# Nanobody edits against a LytTR-type domain from Kordia

The target is the HTH LytTR-type domain-containing protein from Kordia.

Target sequence: MKIKRETKSYRQGVLNSDKHIRLGAKHKGAYILKENINYIEANECYTWFHLINGKRFLSCKPIGYYEDELSGNGFLRIHRSYLINLSNLKLYERKYRLVHLKGEITLPVSYRKNNTFSKYLQSA

Starting nanobody: QVQLQESGGGLEQPGGSLRLSCATSGVSGTIFQIGWYRQAPGKQRELVATFIGIFSIKYADFVEGRFTISRDNAKNTVYLQMNGLRPEDTAVYYCHALALGDESGRVSEYWGQGTQVTVSS

Here is the predicted structure of the unmutated complex.
């Protein structure tokens, strides 16, 4: 996926922040459409962004930062290591605390979050 | 089986307003995402506005504050209030829902039949 950094009618940092999230180096950051993100994974002090097409991007910020930034965009923390894009949910196996996302991705829901997650889906 | 029935489309002048309705019925599971997409002739279907989960609402950039999504849970209906209509808003508008099966845990995707919105020049 190619990501535009700038057009003649726009300058750096003018891309719609409601639809995009900036990752990577300050002066060469990549802009990723939030809708293309499948799930987000904690990796020590870094964070992986896994896209629907299988591509991934690494960020130097912790997952909690992105949980806050993306809370209004349908991303939900299901595990200490995982933040998922709810729009990509295919199957939720409550008994086994597993979610299945687009691209044949299976992720655990933590014991503590399972009841809250189930309730969130049922209240919508 | 979830059914989605759109209504409220029609012909309008630029700057005018329309309110679309999407009535839902036949719920055997829980709808956790519901909203509106549109498709103009020769273009791909694109998001307009949607509820995601309990409290999140997402609008497409082209909405530019002109449209408002709302819901009336007592009537099982989701609305799209469309103000400041432009000719480029001409499209078939589809209701779209994702529902979680109570027992199966499977997510099912539902589309309505669509309602035509036409904004004359």
């Amino acid at each position: 996926m190619k990501i535009k950094r700038e057009t003649k009618s726009y300058r750096q940092g003018v891309l719609n922040s409601d639809k995009h999230i900036r990752l990577g180096a300050k002066h060469k950051g990549a802009y990723i459409l939030k809708e293309n993100i499948n799930y987000i994974e904690a990796n020590e002090c870094y964070t992986w962004f896994h896209l629907i097409n299988g591509k991934r991007f690494l960020s130097c910020k912790p997952i909690g930062y992105y949980e806050d930034e993306l809370s209004g965009n349908g991303f939900l923390r299901i595990h200490r290591s995982y933040l998922i894009n709810l729009s990509n949910l295919k199957l939720y196996e409550r008994k086994y605390r597993l979610v299945h996302l687009k691209g044949e991705i299976t992720l655990p829901v933590s014991y503590r979050k399972n009841n809250t997650f189930s309730k969130y889906l049922q209240s919508a | 089986q979830v059914q989605l029935q759109e209504s409220g489309g029609g012909l309008e002048q630029p700057g005018g307003s329309l309110r679309l309705s999407c009535a839902t019925s036949g719920v055997s599971g829980t709808i956790f995402q519901i909203g509106w997409y549109r498709q103009a002739p020769g273009k791909q279907r694109e998001l307009v506005a949607t509820f995601i989960g309990i409290f999140s609402i997402k609008y497409a950039d082209f909405v530019e504050g002109r449209f408002t999504i709302s819901r009336d849970n007592a009537k099982n209906t989701v609305y799209l209030q469309m103000n400041g209509l432009r000719p480029e808003d001409t499209a078939v508008y589809y209701c779209h829902a994702l529902a979680l099966g109570d027992e199966s845990g499977r997510v099912s995707e539902y589309w309505g039949q669509g309602t035509q919105v036409t904004v004359s020049s």

Every statement here about structure or binding comes from computational prediction, not from measurement.

## Phenylalanine 55 to aspartate

What happens when Phe55 in CDR2 of the starting nanobody, counted straight along the chain shown, becomes aspartate?

Prediction: the edit is computed to be favorable, and the mutant becomes the template. Phe55 makes only slight contact with target Tyr120, whereas Asp55 hydrogen-bonds to it. A likely reason is that a small charged side chain suits the tyrosine's polar hydroxyl better than a greasy ring does.

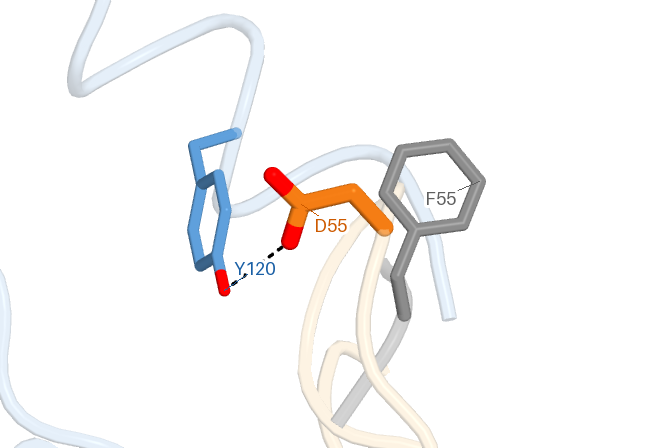
Phenylalanine 55 to aspartate, with the old side chain in gray, the new one in orange and target Tyr120 in blue. These views use one predicted model apiece and draw its polar contacts as dashes; some don't hold up in repeat predictions, and the text doesn't count them.

## Aspartate 55 to phenylalanine, with serine 56 to glycine

Does the template tolerate the return of Phe55 if its CDR2 neighbor Ser56 becomes glycine as well?

Prediction: this pair is computed to be unfavorable, so the template stays. Phe55 now lies against target Tyr120, but the hydrogen bond of Asp55 is gone. Gly56 also gives up the contact Ser56 has with target Gly72, and the whole binding pose shifts. This mutant alone cannot say which edit does the harm.

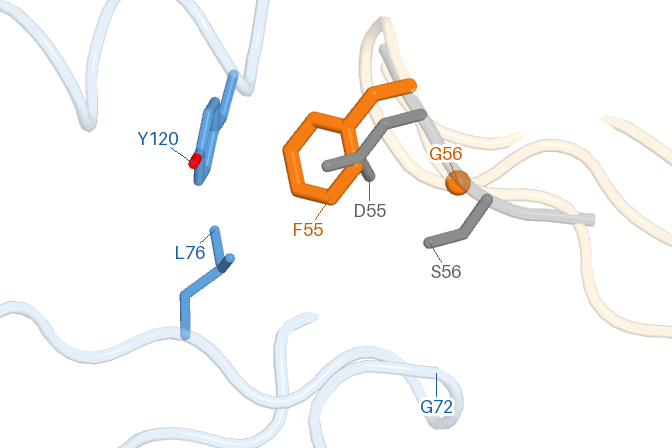
Aspartate 55 to phenylalanine and serine 56 to glycine, with target Gly72, Leu76 and Tyr120.

## Serine 56 to glycine

And if Ser56 alone becomes glycine, with Asp55 left in place?

Prediction: the edit is computed to be neutral, and the template is kept. The contact with target Gly72 disappears, leaving Gly56 just within reach of Tyr120. Elsewhere, the backbone of Ile54 pairs with that of Tyr120, and Leu98 rests on target Ser87; these gains may offset the loss. By comparison, the previous mutant's trouble seems to come mostly from Phe55.

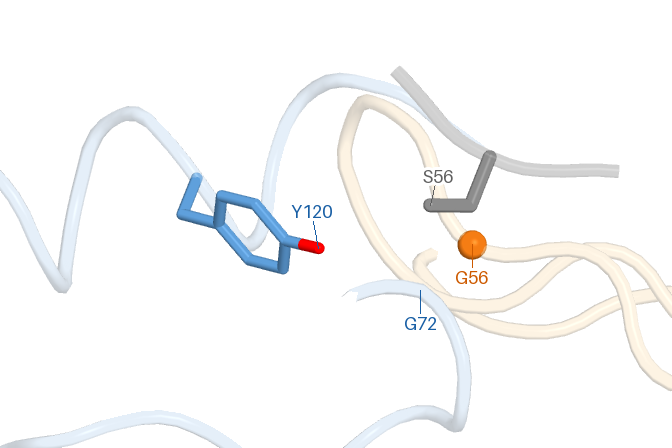
Serine 56 to glycine, with target Gly72 and Tyr120.

## Isoleucine 54 to alanine

How much does the template depend on the bulk of Ile54, also in CDR2?

Prediction: trimming it is computed to make almost no difference, and the template does not change. Ile54 lies against target Tyr120 and Ser123, near the end of the chain; Ala54 only grazes Tyr120 and Ala124. Less greasy surface is buried, yet the predicted cost is negligible, which suggests that this contact adds little.

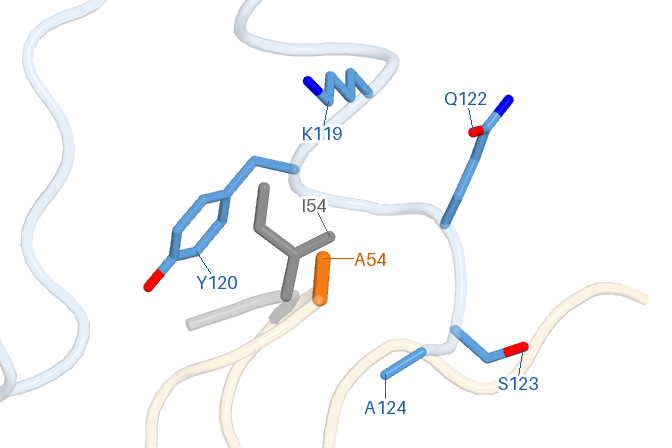
Isoleucine 54 to alanine, with target Lys119, Tyr120, Gln122, Ser123 and Ala124.

## Isoleucine 54 to leucine, with lysine 58 to asparagine

What if Ile54 is reshaped rather than shortened, while Lys58, further along CDR2, becomes asparagine?

Prediction: together these edits are computed to be neutral, and the template remains. Leu54 keeps the contacts with target Tyr120 and Ser123, as expected of a side chain of equal size and greasiness. Asn58 loses the light touch of Lys58 on target Asp18 and Asn73, with no visible penalty for the pair.

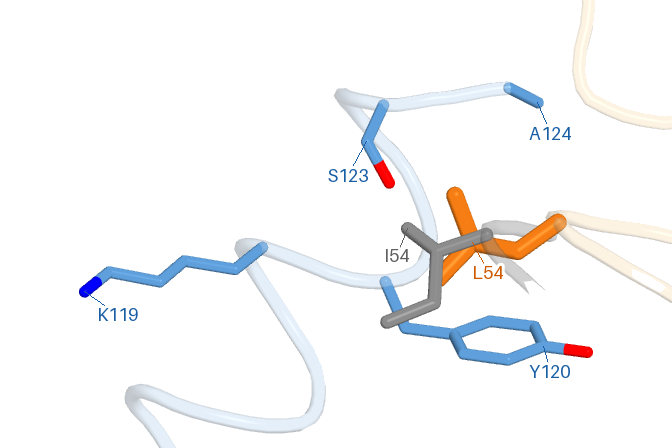
Isoleucine 54 to leucine, with target Lys119, Tyr120, Ser123 and Ala124.

## Valine 107 to methionine

Can Val107 in CDR3 give way to the longer methionine?

Prediction: the edit is computed to be strongly unfavorable, and the template holds. Val107 nestles against target Leu89 and Lys90, and its backbone pairs with that of Lys90. With Met107, the model no longer places the complex reliably. Methionine's extra length may be too much for this close strand-like contact.

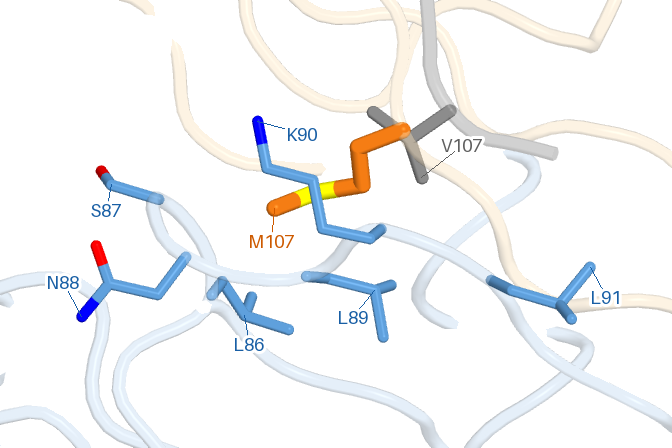
Valine 107 to methionine, laid onto the template's pose, with target Leu86 to Leu91.

## Isoleucine 52 to tyrosine, with serine 56 to glycine

What does an aromatic ring do at position 52 of CDR2, combined with glycine at 56?

Prediction: the pair is computed to be favorable, and this mutant is the new template. Ile52 touches target Gly74 and Leu86; Tyr52 lies over Asn73 and Gly74 and keeps its backbone hydrogen bond to Tyr120. Ile31 gains a backbone hydrogen bond to target Ser123, and Glu46 and Lys58 form salt bridges with Lys19 and Asp18. In exchange, Ile54 and Asp55 lose their contacts with Tyr120. Since glycine 56 is neutral by itself, Tyr52 is the likelier source of the gain, perhaps because its flat ring suits the small loop residues.

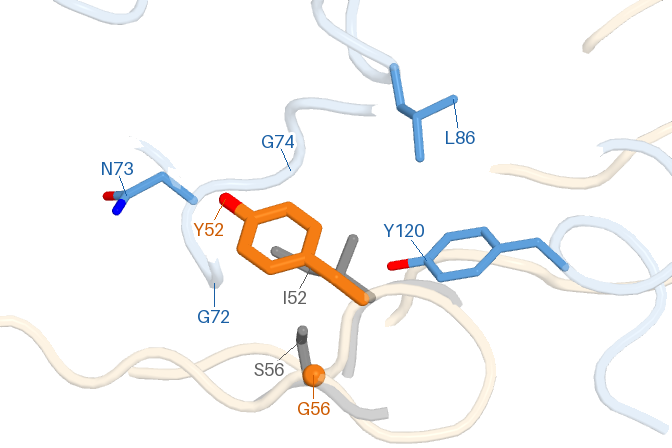
Isoleucine 52 to tyrosine and serine 56 to glycine, with target Gly72, Asn73, Gly74, Leu86 and Tyr120.

## Glycine 105 to valine

Is there room for a side chain at Gly105 in CDR3?

Prediction: valine here is computed to be strongly unfavorable, so the template stands. The backbone of Gly105 pairs with that of target Tyr92, on a strand. In the mutant, no dependable placement is found. Valine's bulk probably crowds a spot where the two chains run close.

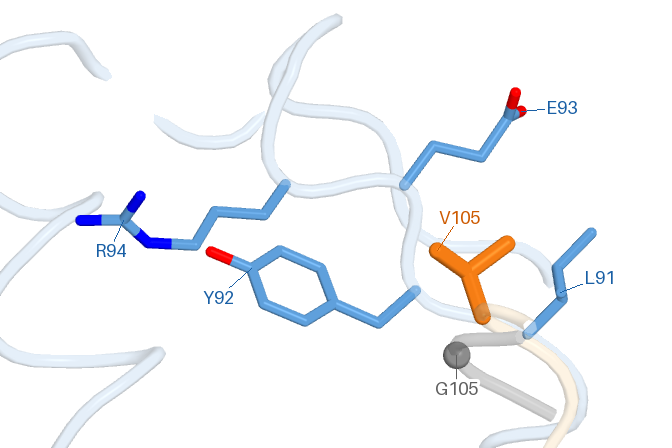
Glycine 105 to valine, with target Leu91, Tyr92, Glu93 and Arg94.

## Leucine 98 to histidine

Does Leu98 in CDR3 need to be greasy?

Prediction: histidine is computed to be neutral, and the template is unchanged. Leu98 rests on target Ser87, which His98 only grazes. The hydrogen bond from Gln33 to Ser87 and the salt bridge from Lys58 to Asp18 also vanish. The contacts alone would suggest a loss, so they do not explain this result.

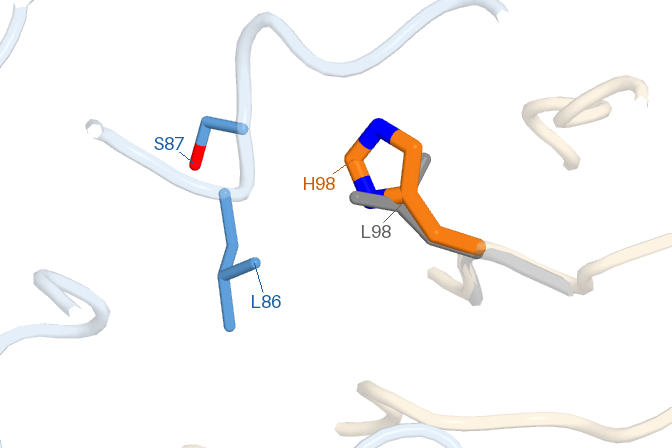
Leucine 98 to histidine, with target Leu86 and Ser87.

## Isoleucine 54 to threonine

With Tyr52 now nearby, does Ile54 accept a more polar replacement?

Prediction: the edit is computed to be neutral, and the template persists. Ile54 contacts target Ser123, while Thr54 leans on Tyr120 instead. The side chain of Tyr52 gains a hydrogen bond to the backbone of Gly72, but Lys58 loses its salt bridge with Asp18. Position 54 again appears tolerant.

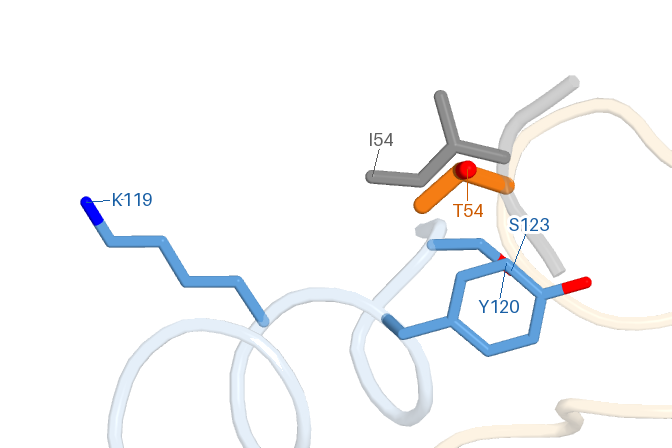
Isoleucine 54 to threonine, with target Lys119, Tyr120 and Ser123.

## Isoleucine 31 to tyrosine

Can Ile31 in CDR1 be swapped for a large aromatic residue?

Prediction: the mutant is computed to be strongly unfavorable, and the template carries on. The backbone of Ile31 hydrogen-bonds to target Ser123; Tyr31 merely brushes that residue. Tyrosine's extra size may disturb the fit, though the contacts do not prove it.

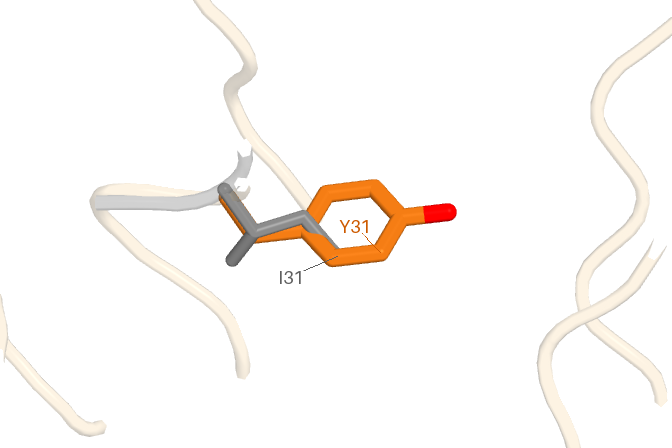
Isoleucine 31 to tyrosine, with no target residue close enough to be drawn.

## Phenylalanine 32 to alanine, with tyrosine 52 to valine

What if two aromatic residues, Phe32 in CDR1 and Tyr52 in CDR2, are both replaced by smaller ones?

Prediction: the double edit is computed to be strongly unfavorable, and the template survives. Phe32 lies against target Leu121, and Tyr52 covers Asn73 and Gly74. Without both rings, the model cannot settle on a trustworthy pose. Lost aromatic surface is a reasonable suspect, but the two edits cannot be separated.

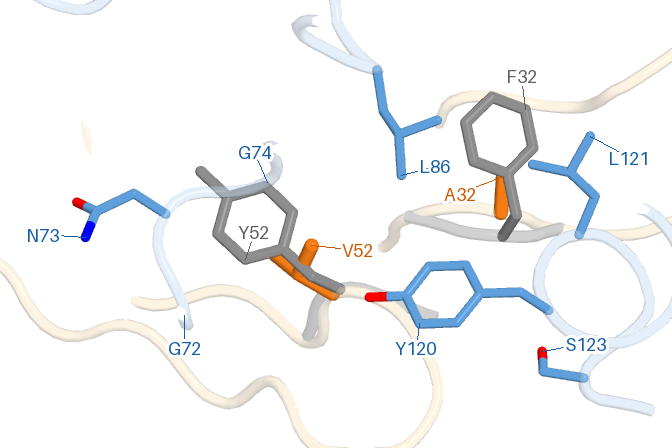
Phenylalanine 32 to alanine and tyrosine 52 to valine, laid onto the template's pose, with target Gly72, Asn73, Gly74, Leu86, Tyr120, Leu121 and Ser123.

## Lysine 58 to tyrosine, with serine 104 to methionine

How does the template respond when Lys58 loses its charge and Ser104 in CDR3 becomes methionine?

Prediction: this combination is computed to be unfavorable, and the template is retained. Lys58 forms a salt bridge with target Asp18, though it also sits near the like-charged Lys34. Tyr58 only skims Asn73, and Met104 adds just a faint contact with Tyr92 to the one with Leu91. The lost charge pairing may contribute, but neither edit is isolated.

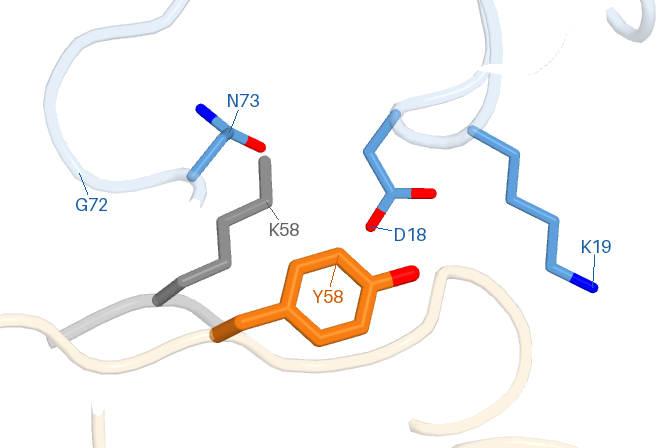
Lysine 58 to tyrosine, with target Asp18, Lys19, Gly72 and Asn73.

## Threonine 30 to serine

Does removing a single methyl group from Thr30 in CDR1 matter?

Prediction: yes, the edit is computed to be unfavorable, and the template stays put. Ser30 still rests against target Gln122, as Thr30 does. The backbone hydrogen bond from Ile31 to Ser123 and the salt bridge from Lys58 to Asp18 are missing, however. The smaller side chain may hold this region less firmly, though that is uncertain.

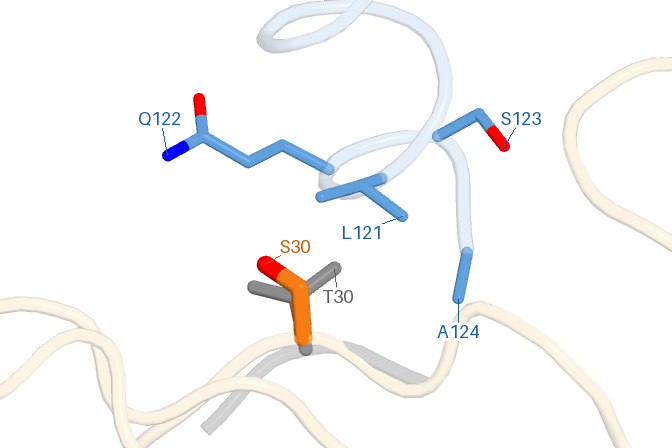
Threonine 30 to serine, with target Leu121, Gln122, Ser123 and Ala124.

## Tyrosine 52 to asparagine, with glycine 105 to alanine

Could a small polar residue at 52 work alongside a minimal side chain at 105?

Prediction: the pair is computed to be strongly unfavorable, so the template is not replaced. Asn52 only brushes target Gly74 and Ser123, losing the contact with Asn73 and the backbone hydrogen bond to Tyr120. Ala105 keeps its backbone pairing with Tyr92. Ile54 newly reaches Leu76 and Leu86, and Phe32 reaches Leu86, while Ile31 loses its bond to Ser123. The loss of tyrosine's ring looks important, but alanine 105 cannot be cleared.

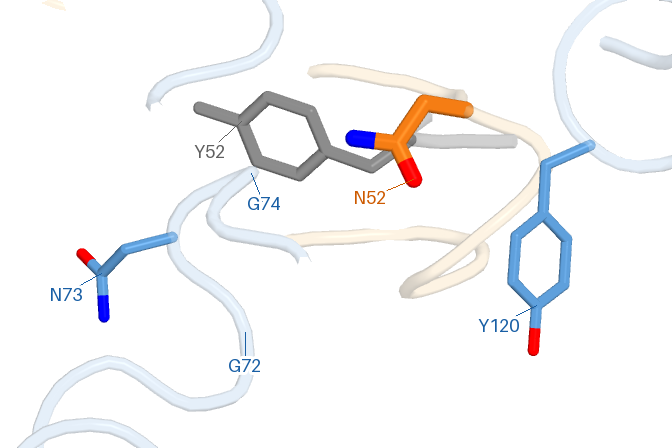
Tyrosine 52 to asparagine, with target Gly72, Asn73, Gly74 and Tyr120.

## Isoleucine 31 to aspartate

What if Ile31 becomes small and charged instead of large and aromatic?

Prediction: aspartate is computed to be strongly unfavorable too, and the template is untouched. The backbone hydrogen bond to target Ser123 is lost along with any reliable pose. Placing a charge where a greasy side chain sits is a plausible cause.

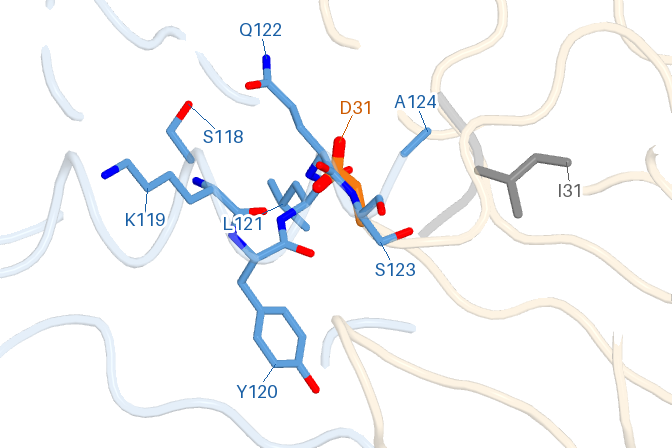
Isoleucine 31 to aspartate, laid onto the template's pose, with target Ser118 to Ala124.

## Glutamine 33 to isoleucine

Is Gln33 in CDR1 better as a greasy residue?

Prediction: the edit is computed to be favorable, and the mutant takes over as the template. Gln33 hydrogen-bonds to target Ser87; Ile33 rests on Leu86 instead, a natural match between greasy side chains. Ile54 regains contact with Tyr120, and the side chain of Asp55 bonds to the backbone of Gly72. The bonds from Ile31 to Ser123 and from Lys58 to Asp18 disappear, so neither seems indispensable.

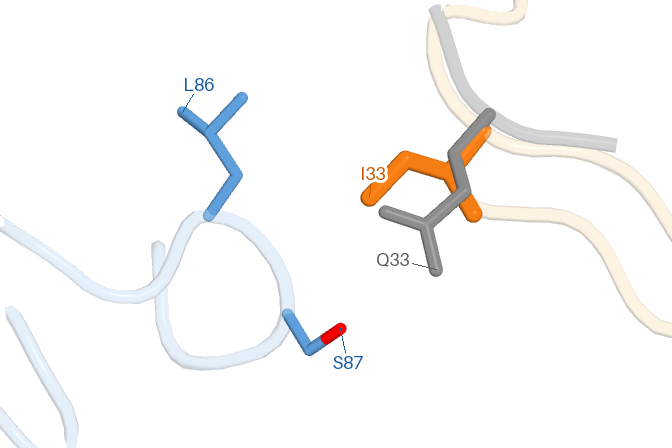
Glutamine 33 to isoleucine, with target Leu86 and Ser87.

## The final design

Which design ends up best?

Prediction: it is the isoleucine 33 mutant, which also carries Tyr52, Asp55 and Gly56. It is computed to be far more favorable than the starting nanobody, with a confidently modelled interface.

Final nanobody: QVQLQESGGGLEQPGGSLRLSCATSGVSGTIFIIGWYRQAPGKQRELVATFYGIDGIKYADFVEGRFTISRDNAKNTVYLQMNGLRPEDTAVYYCHALALGDESGRVSEYWGQGTQVTVSS

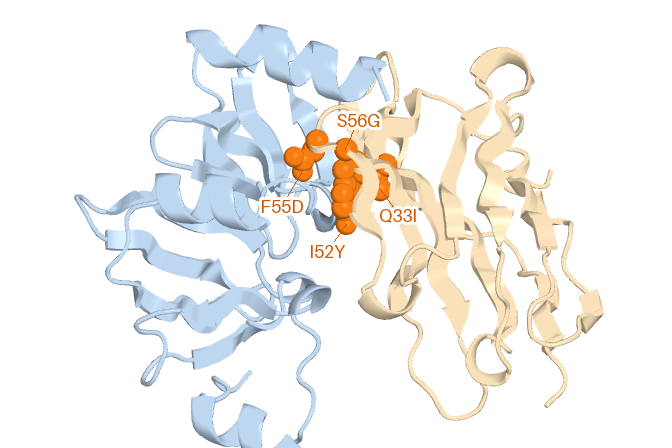
The whole final complex, with the target in pale blue, the binder in pale orange and the side chains that differ from the start as orange spheres.

## What this target wants from a binder

Which positions carry the interface, and what does each need?

Prediction: the models favor a CDR3 that pairs its backbone with the target's Lys90 and Tyr92. Position 107 favors valine over methionine, and 105 favors glycine over valine; alanine at 105 is tested only alongside another edit. Leu100, never varied, lies against target Tyr92 and Leu121.

In CDR1, the predictions favor isoleucine at 31 over tyrosine or aspartate, threonine at 30 over serine, and a greasy residue at 33 facing Leu86. Phe32 probably matters, but it is tested only in a pair.

In CDR2, they favor aspartate at 55, near Tyr120 and the Gly72 loop, and most likely tyrosine at 52 over Asn73 and Gly74. Positions 54 and 56 are tolerant, as is 98 in CDR3, at least for the replacements tried. Lys58 near Asp18 looks useful but remains unproven, since its edits always come with others.

What the predictions advise against is bulk at 105, a longer side chain at 107, and either a charge or a large ring at 31.